# Fitting a minibinder to a staphylococcal cytosolic protein

A phenylalanine on a helix, flanked by leucines and acidic side chains, marks the site we are studying. The target is a cytosolic protein from Staphylococcus, possibly a single domain of it, and its partner is an 86-residue minibinder. All structures and changes in binding here are computed, and none is measured.

Target sequence: MKNNQLKEFYDVLQLLKQFGYVSYMKNPLDHLELIEQEIHELRDFHLISNQTFIEAKLLINQRRMELK

Starting binder: SPFPDSNLSAIQKALIEFAADQAIRAIIAKDPSQKGRLDELRRKIKRGEISIEGIVAEIESVGEESPAVSDLVDQFLRRAEEIAAQ

Modelled complex:
Amino acid sequence: MKNNQLKEFYDVLQLLKQFGYVSYMKNPLDHLELIEQEIHELRDFHLISNQTFIEAKLLINQRRMELK
Amino acid sequence: SPFPDSNLSAIQKALIEFAADQAIRAIIAKDPSQKGRLDELRRKIKRGEISIEGIVAEIESVGEESPAVSDLVDQFLRRAEEIAAQ
Repeated sequence: MKNNQLKEFYDVLQLLKQFGYVSYMKNPLDHLELIEQEIHELRDFHLISNQTFIEAKLLINQRRMELK
Repeated sequence: SPFPDSNLSAIQKALIEFAADQAIRAIIAKDPSQKGRLDELRRKIKRGEISIEGIVAEIESVGEESPAVSDLVDQFLRRAEEIAAQ
């Protein structure tokens, strides 16, 4: 069993792509909101661990601060 | 049905439930008349009140009732079979 450690924001995008998410939005903050919603969905369906969920949320928040 | 619960691991069930939820959203967007029955199906999935066999049967029934969404139903069925074969 591999640990799915997320180290940077790109890893969050790759995780979502692994599960078939291919969404894109021109507005980067709107895109982040969609990404966050998608991460919550993976957690709700028990497809990612709580650790992976927390790591993703931190990286999303870091990216959000970079865009403000 | 090729999807009896006794043949599926916990991760396979989670993946099929996820695939079903995504298919349900796409079906509702294309044929809103199916929204009522599919919203009820989504609630049952979240509550653990329906088997994988039941989920598959309900989505198959939607495709029989609504030809407009039959491709979306077929896509789900192929994906579910792929997951079950893992």

The binder initially engages through its first helix. Its Phe18 lies against target Tyr21, Leu42, Phe45 and Leu47, and its Leu15 also meets target Leu47. Binder Glu17 and Asp21 rest on the ring of target Phe45, while binder Arg25 forms a salt bridge with target Glu41. Each variant is made from, and compared with, the best design so far, which we call the baseline.

## Variant 1

Is tryptophan in place of binder Ala14 predicted to be affinity-enhancing, affinity-reducing or neutral?

Result: Affinity-reducing, by prediction. Ala14, on the first helix, only grazes target Phe45 and Leu47, and with tryptophan the binder cannot be placed reliably. A light contact need not mean spare room: the large indole probably crowds the target.

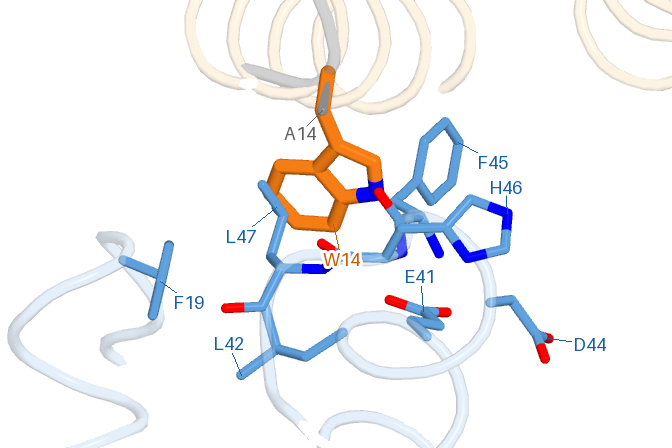
Tryptophan in place of Ala14 near target Phe45 and Leu47, overlaid on the earlier pose, with the old side chain gray, the new one orange and target residues blue. Dashes in these pictures mark polar contacts in a single prediction; only those that persist from model to model count as bonds in the text.

## Variant 2

Does aspartate in place of binder Ile45 enhance predicted affinity over the baseline?

Result: No, it is diminished. This isoleucine reaches from the second helix to brush target Phe45, and the variant has no dependable bound arrangement. A carboxylate may be unwelcome beside the ring, or it may disturb the binder's own packing.

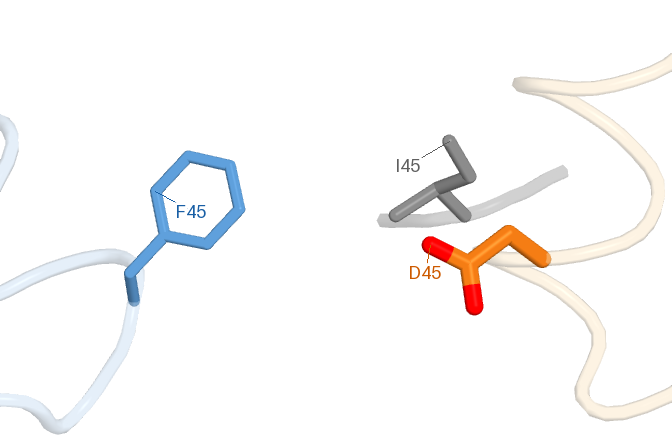
Aspartate in place of binder Ile45, beside target Phe45.

## Variant 3

What binding outcome should we expect from aspartate in place of binder Ser61?

Result: Likely comparable to the baseline. Neither side chain holds a contact with the target from this third-helix position, which may explain the tolerance. Binder Phe18 picks up target Phe19, without evident benefit, and the serine stays.

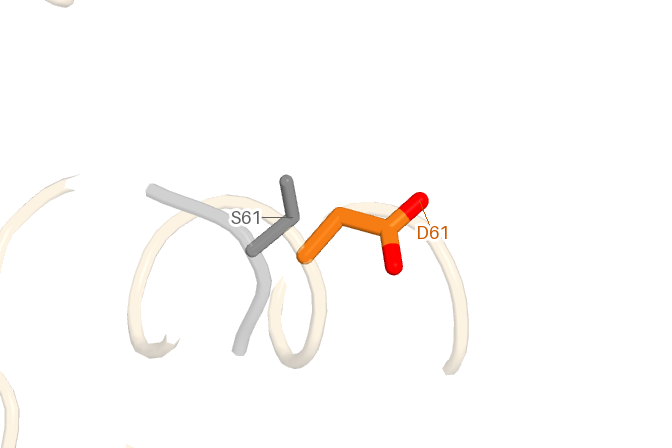
Aspartate in place of Ser61, with no target residue near enough to draw.

## Variant 4

Is the interaction likely to be reinforced by valine in place of binder Ile11 and aspartate in place of Arg25?

Result: No, likely undermined. Ile11 only skims target Leu47, whereas Arg25 pairs with target Glu41. After both substitutions, no convincing complex emerges. Setting one negative charge against another is the obvious suspect, though this pair cannot separate its effect from the valine's.

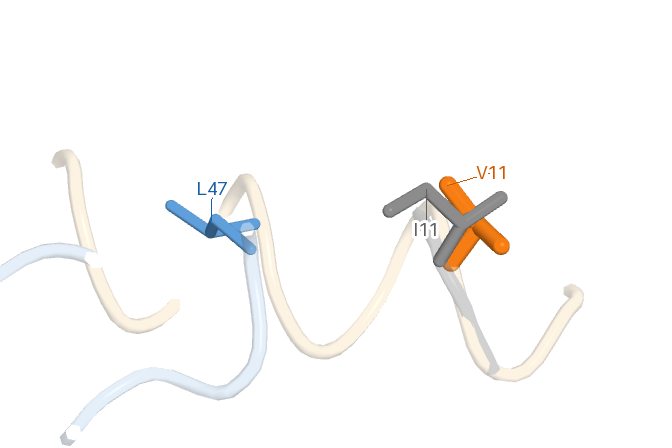
Valine in place of Ile11 near target Leu47, overlaid on the earlier pose.

## Variant 5

Do phenylalanine in place of binder Ala14 and glutamate in place of Leu15 bring a gain, a loss or no change in predicted binding?

Result: A loss. Both original residues lie by target Leu47, the leucine more firmly, and the variant's placement is uncertain. Added bulk at position 14 could be responsible, as could a charge facing a nonpolar surface.

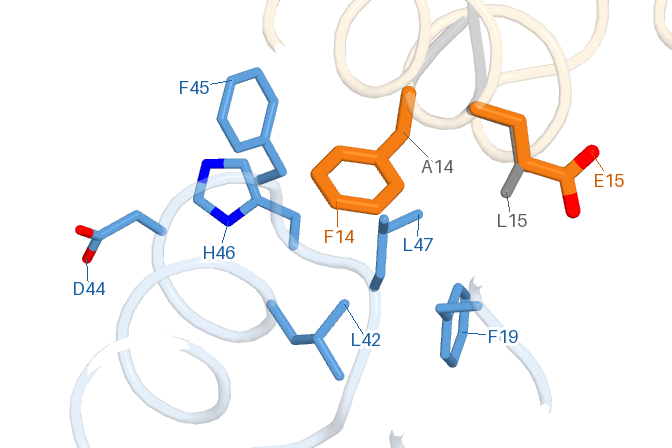
Phenylalanine and glutamate in place of Ala14 and Leu15, overlaid on the earlier pose near target Phe19, Phe45 and Leu47.

## Variant 6

How should we classify the predicted affinity effect of tryptophan in place of binder Ile11 with tyrosine in place of Ala14: enhancing, reducing or neutral?

Result: Reducing. Two residues that lightly touch target Leu47 become large aromatics, and the model finds no trustworthy fit. Every aromatic tried at position 14 accompanies a setback, consistent with crowding, although Trp11 may contribute here.

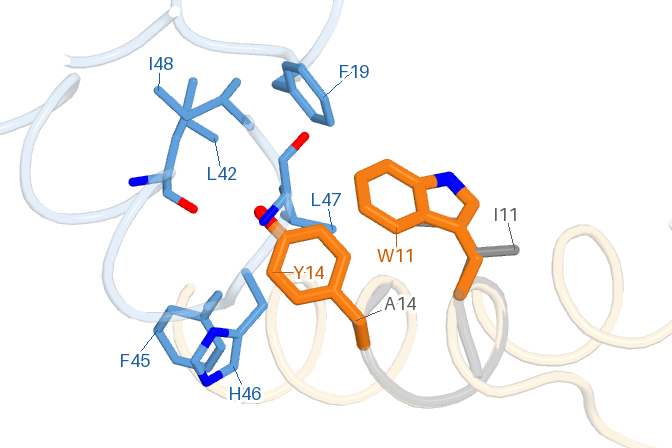
Tryptophan and tyrosine in place of Ile11 and Ala14, overlaid on the earlier pose near target Phe45, His46 and Leu47.

## Variant 7

Does the variant with glycine in place of binder Arg25 show enhanced affinity in the model?

Result: No, diminished. Glycine cannot make the salt bridge to target Glu41, and the binding geometry becomes uncertain. This time position 25 changes alone, so the arginine appears valuable in itself, although glycine may also loosen the helix.

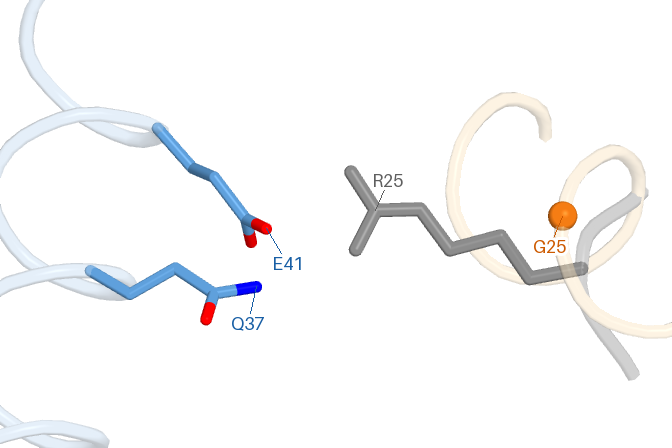
Glycine in place of Arg25, with target Gln37 and Glu41.

## Variant 8

What is the expected binding outcome of phenylalanine in place of binder Leu15 and leucine in place of Phe18?

Result: Likely impaired, so the starting design remains the baseline. The swap removes the ring lying among target Tyr21, Leu42, Phe45 and Leu47 and puts one a helical turn earlier. No reliable complex results, suggesting that where the hydrophobic shapes sit matters even when composition is unchanged.

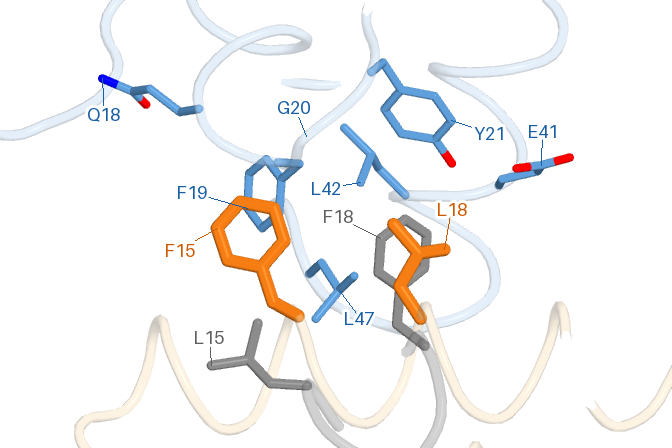
Phenylalanine and leucine in place of Leu15 and Phe18, near target Phe19, Tyr21, Leu42 and Leu47.

## Variant 9

Are alanine in place of binder Glu17 and valine in place of Asp21 likely to reinforce the interaction?

Result: Yes, it is likely reinforced, and both substitutions enter the baseline. Both positions still rest on target Phe45, now with nonpolar side chains. Binder Ala14 settles against target Leu47, and binder Phe18 adds target Phe19 and Glu41. Removing two carboxylates plausibly suits an aromatic ring with acidic neighbors, but we cannot credit either substitution separately.

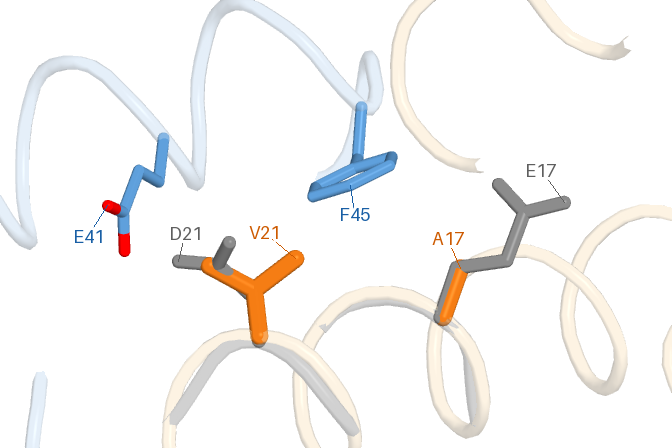
Alanine and valine in place of Glu17 and Asp21, with the binders superimposed beside target Glu41 and Phe45.

## Variant 10

Would you label glycine in place of binder Ala14 a gain, a loss or neutral for predicted binding?

Result: A large gain, and the glycine is carried forward. Alanine presses on target Leu47, whereas glycine only brushes it and target Phe45. Further along the helix, binder Phe18 reaches target Glu38, and binder Arg25 exchanges simple packing against target Gln37 for a hydrogen bond.

Glycine usually costs helix stability, so something presumably repays that cost. Removing the methyl group may let the helix seat better, an inference that also fits the poor showing of large residues here.

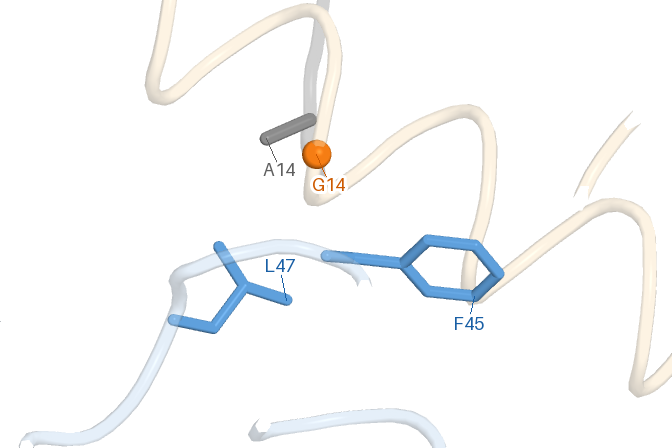
Glycine in place of Ala14, beside target Phe45 and Leu47.

## Variant 11

Should glycine in place of binder Phe18 be classed as enhancing, reducing or neutral for computed affinity?

Result: Strongly reducing. In the baseline, the ring touches target Phe19, Glu38, Glu41, Leu42 and Phe45. Without it, the binder has no well-defined position, probably because the middle of the interface is left empty.

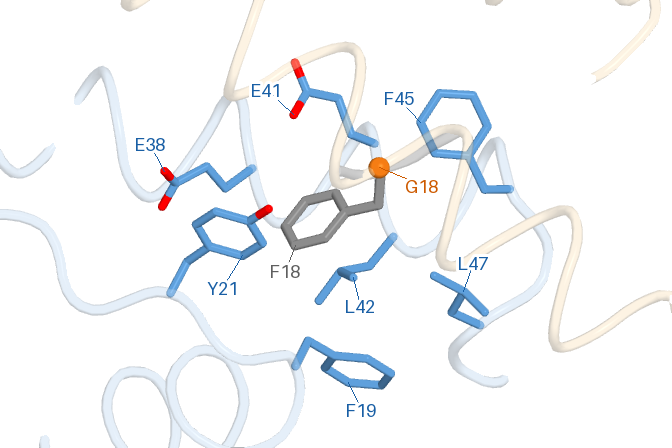
Glycine in place of Phe18, overlaid on the earlier pose among target Phe19, Glu38, Glu41, Leu42 and Phe45.

## Variant 12

Is predicted affinity enhanced by leucine in place of binder Phe18 together with asparagine in place of Gln22?

Result: No, it is greatly diminished. Leucine touches target Phe19, Tyr21, Phe45 and Leu47 but misses Glu38, Glu41 and Leu42. Binder Gln22 leans on target Tyr21 and hydrogen-bonds to target Glu41, while the shorter asparagine merely grazes the tyrosine. Binder Arg25 also loses target Leu34 and its hydrogen bond to target Gln37. Both replacements seem to lack reach, and either could drive the decline.

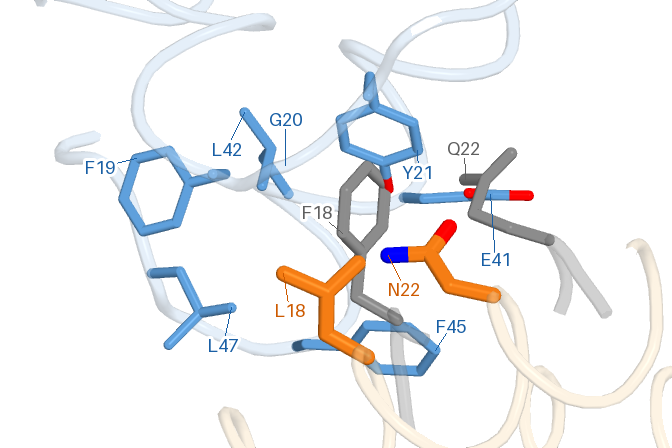
Leucine and asparagine in place of Phe18 and Gln22, near target Phe19, Tyr21, Glu41 and Phe45.

## Variant 13

How is binding expected to compare with the baseline given lysine in place of binder Ala17 and leucine in place of Gln34?

Result: Likely improved, and both are kept. Lysine lies against target Phe45 as alanine does, while position 34, on the second helix, makes no lasting target contact before or after. The contacts do not explain the improvement. Positive charge might suit this acidic site, or leucine might stabilize its helix, but neither is tested alone.

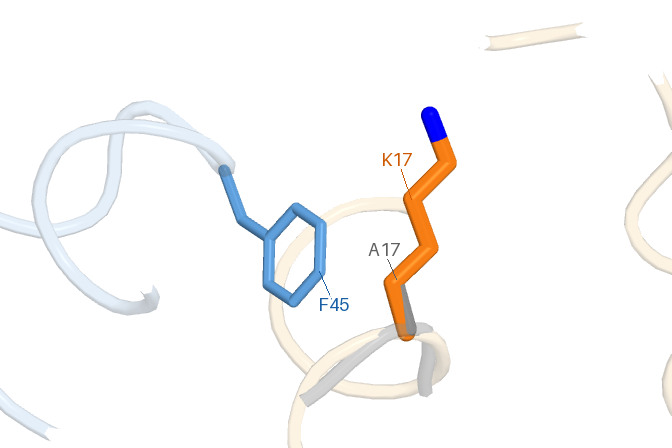
Lysine in place of Ala17, beside target Phe45.

## Variant 14

Is tyrosine in place of binder Ile11 likely to reinforce the interaction?

Result: No, it is likely left as is, and Ile11 stays. The ring makes fuller contact with target Leu47 than isoleucine does, but extra packing at this edge apparently adds little.

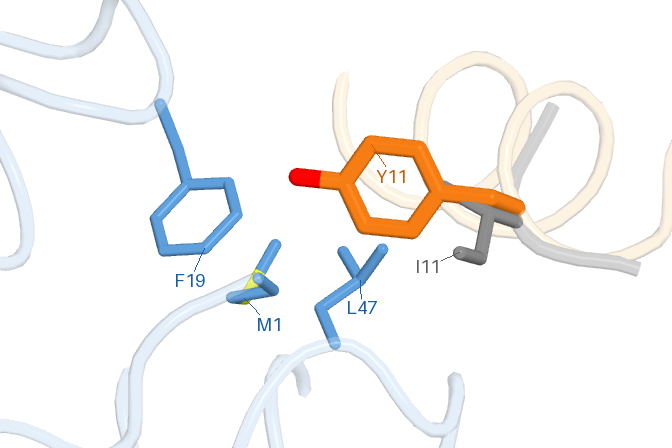
Tyrosine in place of Ile11, with target Met1, Phe19 and Leu47.

## Variant 15

For modelled binding, is arginine in place of binder Ala26 a gain, a loss or neutral?

Result: Neutral, so the baseline stands. Alanine has no stable target partner, whereas arginine reaches target Tyr21. Meanwhile binder Gln22 loses touch with target Glu38, and the two effects may offset each other.

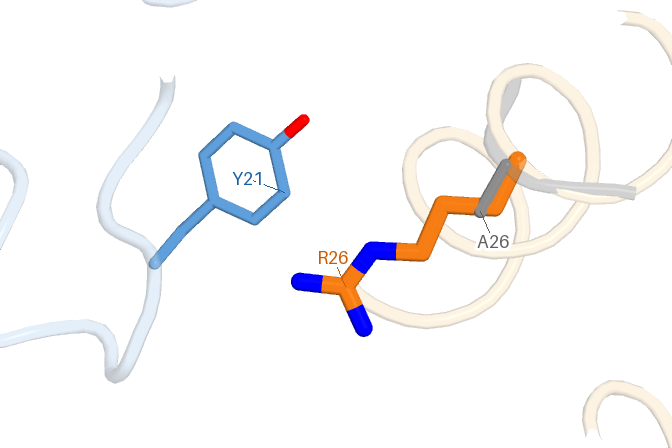
Arginine in place of Ala26, beside target Tyr21.

## Variant 16

Is the combination of tyrosine in place of binder Ile11 and phenylalanine in place of Lys46 predicted to be affinity-enhancing, affinity-reducing or neutral?

Result: Neutral, and neither is retained. Tyrosine again meets target Leu47. On the second helix, Lys46 scarcely reaches target Asp44, while phenylalanine lies against target Glu41, Asp44 and Phe45. Binder Arg25, however, gives up its hydrogen bond to target Gln37, perhaps cancelling any benefit.

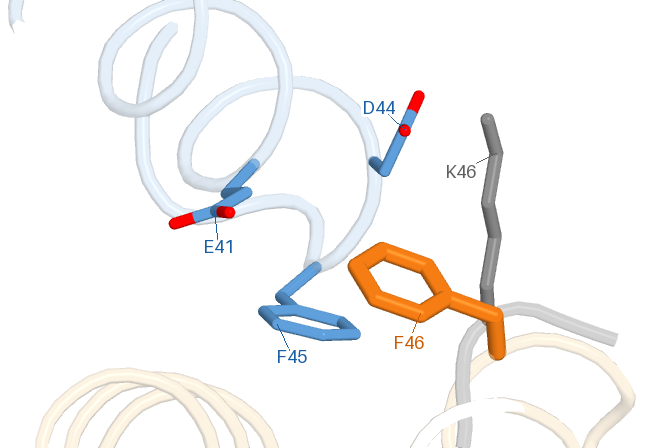
Phenylalanine in place of Lys46, with target Glu41, Asp44 and Phe45.

## Variant 17

Does glycine in place of binder Ala57 raise computed affinity above the baseline?

Result: No, it is comparable, and the alanine stays. Neither residue engages the target consistently, and the third helix seems to tolerate the added flexibility.

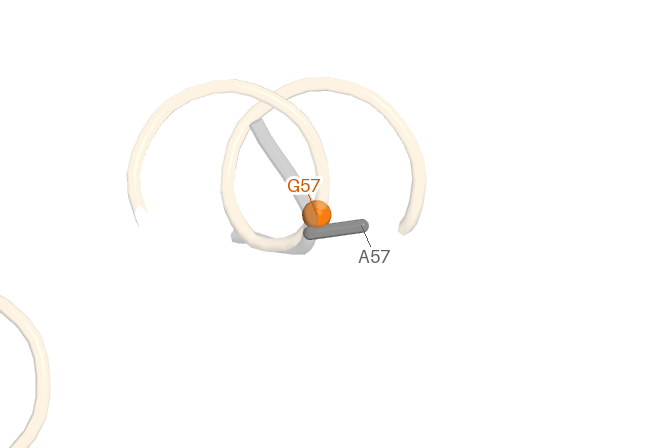
Glycine in place of Ala57, with no target residue within drawing range.

## Variant 18

What should we expect for binding with arginine in place of binder Ala26 and phenylalanine in place of Lys46?

Result: Likely comparable, leaving the baseline unchanged. Arginine again finds target Tyr21, and phenylalanine covers target Glu41, Asp44 and Phe45. Once more, binder Arg25 loses its hydrogen bond to target Gln37. A broader interface is not necessarily predicted to be a stronger one.

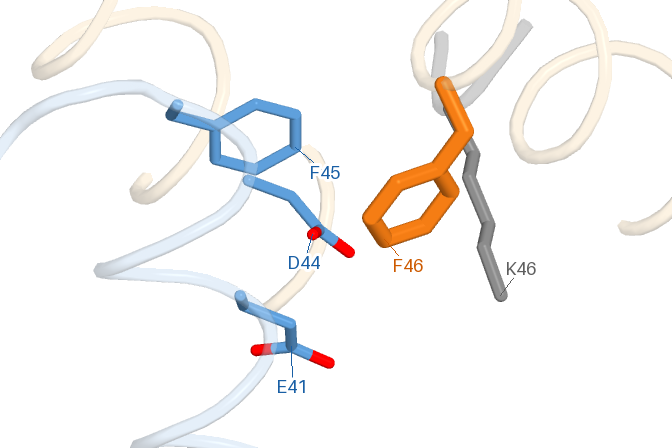
Phenylalanine in place of Lys46 in this variant, beside target Glu41, Asp44 and Phe45.

## Variant 19

Is the interaction likely to be reinforced by leucine in place of binder Ile11 and methionine in place of Phe18?

Result: No, likely severely undermined. Leucine skims target Leu47 much as isoleucine does. Methionine keeps target Phe19, Tyr21, Phe45 and Leu47 but loses Glu38, Glu41 and Leu42, the same residues that leucine misses from position 18. Binder Gln22 also parts from target Glu38, and the hydrogen bond from binder Arg25 to target Gln37 disappears. Loss of the ring is the likelier cause, although the substitutions are not separated.

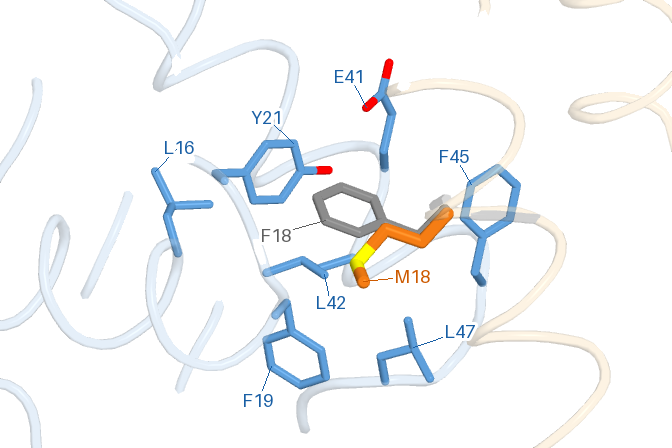
Methionine in place of Phe18, among target Phe19, Tyr21, Glu41, Leu42, Phe45 and Leu47.

## What this target wants

The best design is variant 13, predicted to bind far better than the start and modelled with a confident interface. It carries glycine in place of Ala14, lysine in place of Glu17, valine in place of Asp21 and leucine in place of Gln34.

Final binder: SPFPDSNLSAIQKGLIKFAAVQAIRAIIAKDPSLKGRLDELRRKIKRGEISIEGIVAEIESVGEESPAVSDLVDQFLRRAEEIAAQ

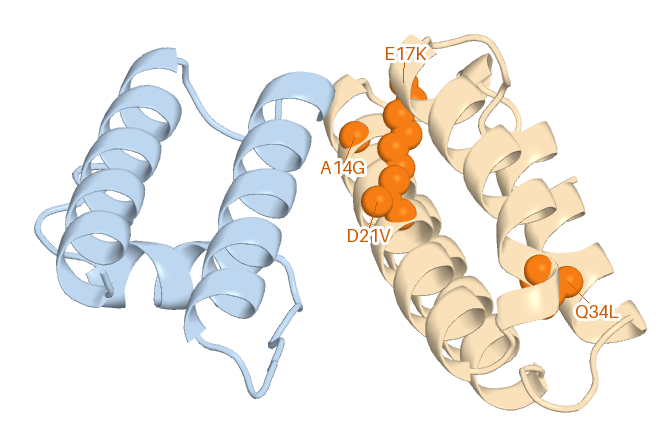
The whole final complex, with the target pale blue, the binder pale orange and side chains that differ from the start as orange spheres.

The predictions favor a helix anchored by phenylalanine at binder position 18, where the ring spans target Phe19, Tyr21, Glu38, Glu41, Leu42, Phe45 and Leu47. They also favor arginine at 25, which forms a salt bridge with target Glu41, hydrogen-bonds to target Gln37 and rests on target Leu34. Around these, binder Leu15 covers target Phe19 and Leu47, and binder Gln22 meets target Tyr21 and Glu38, though neither is varied alone.

Around target Phe45, the predictions favor glycine at binder position 14, isoleucine at 45, and nonacidic side chains at 17 and 21, here lysine and valine. They disfavor aromatic bulk at 14, losing the ring at 18 or the arginine at 25, and carboxylates facing this hydrophobic, acid-bordered patch. Extra packing from binder positions 11, 26 and 46 brings no clear predicted advantage.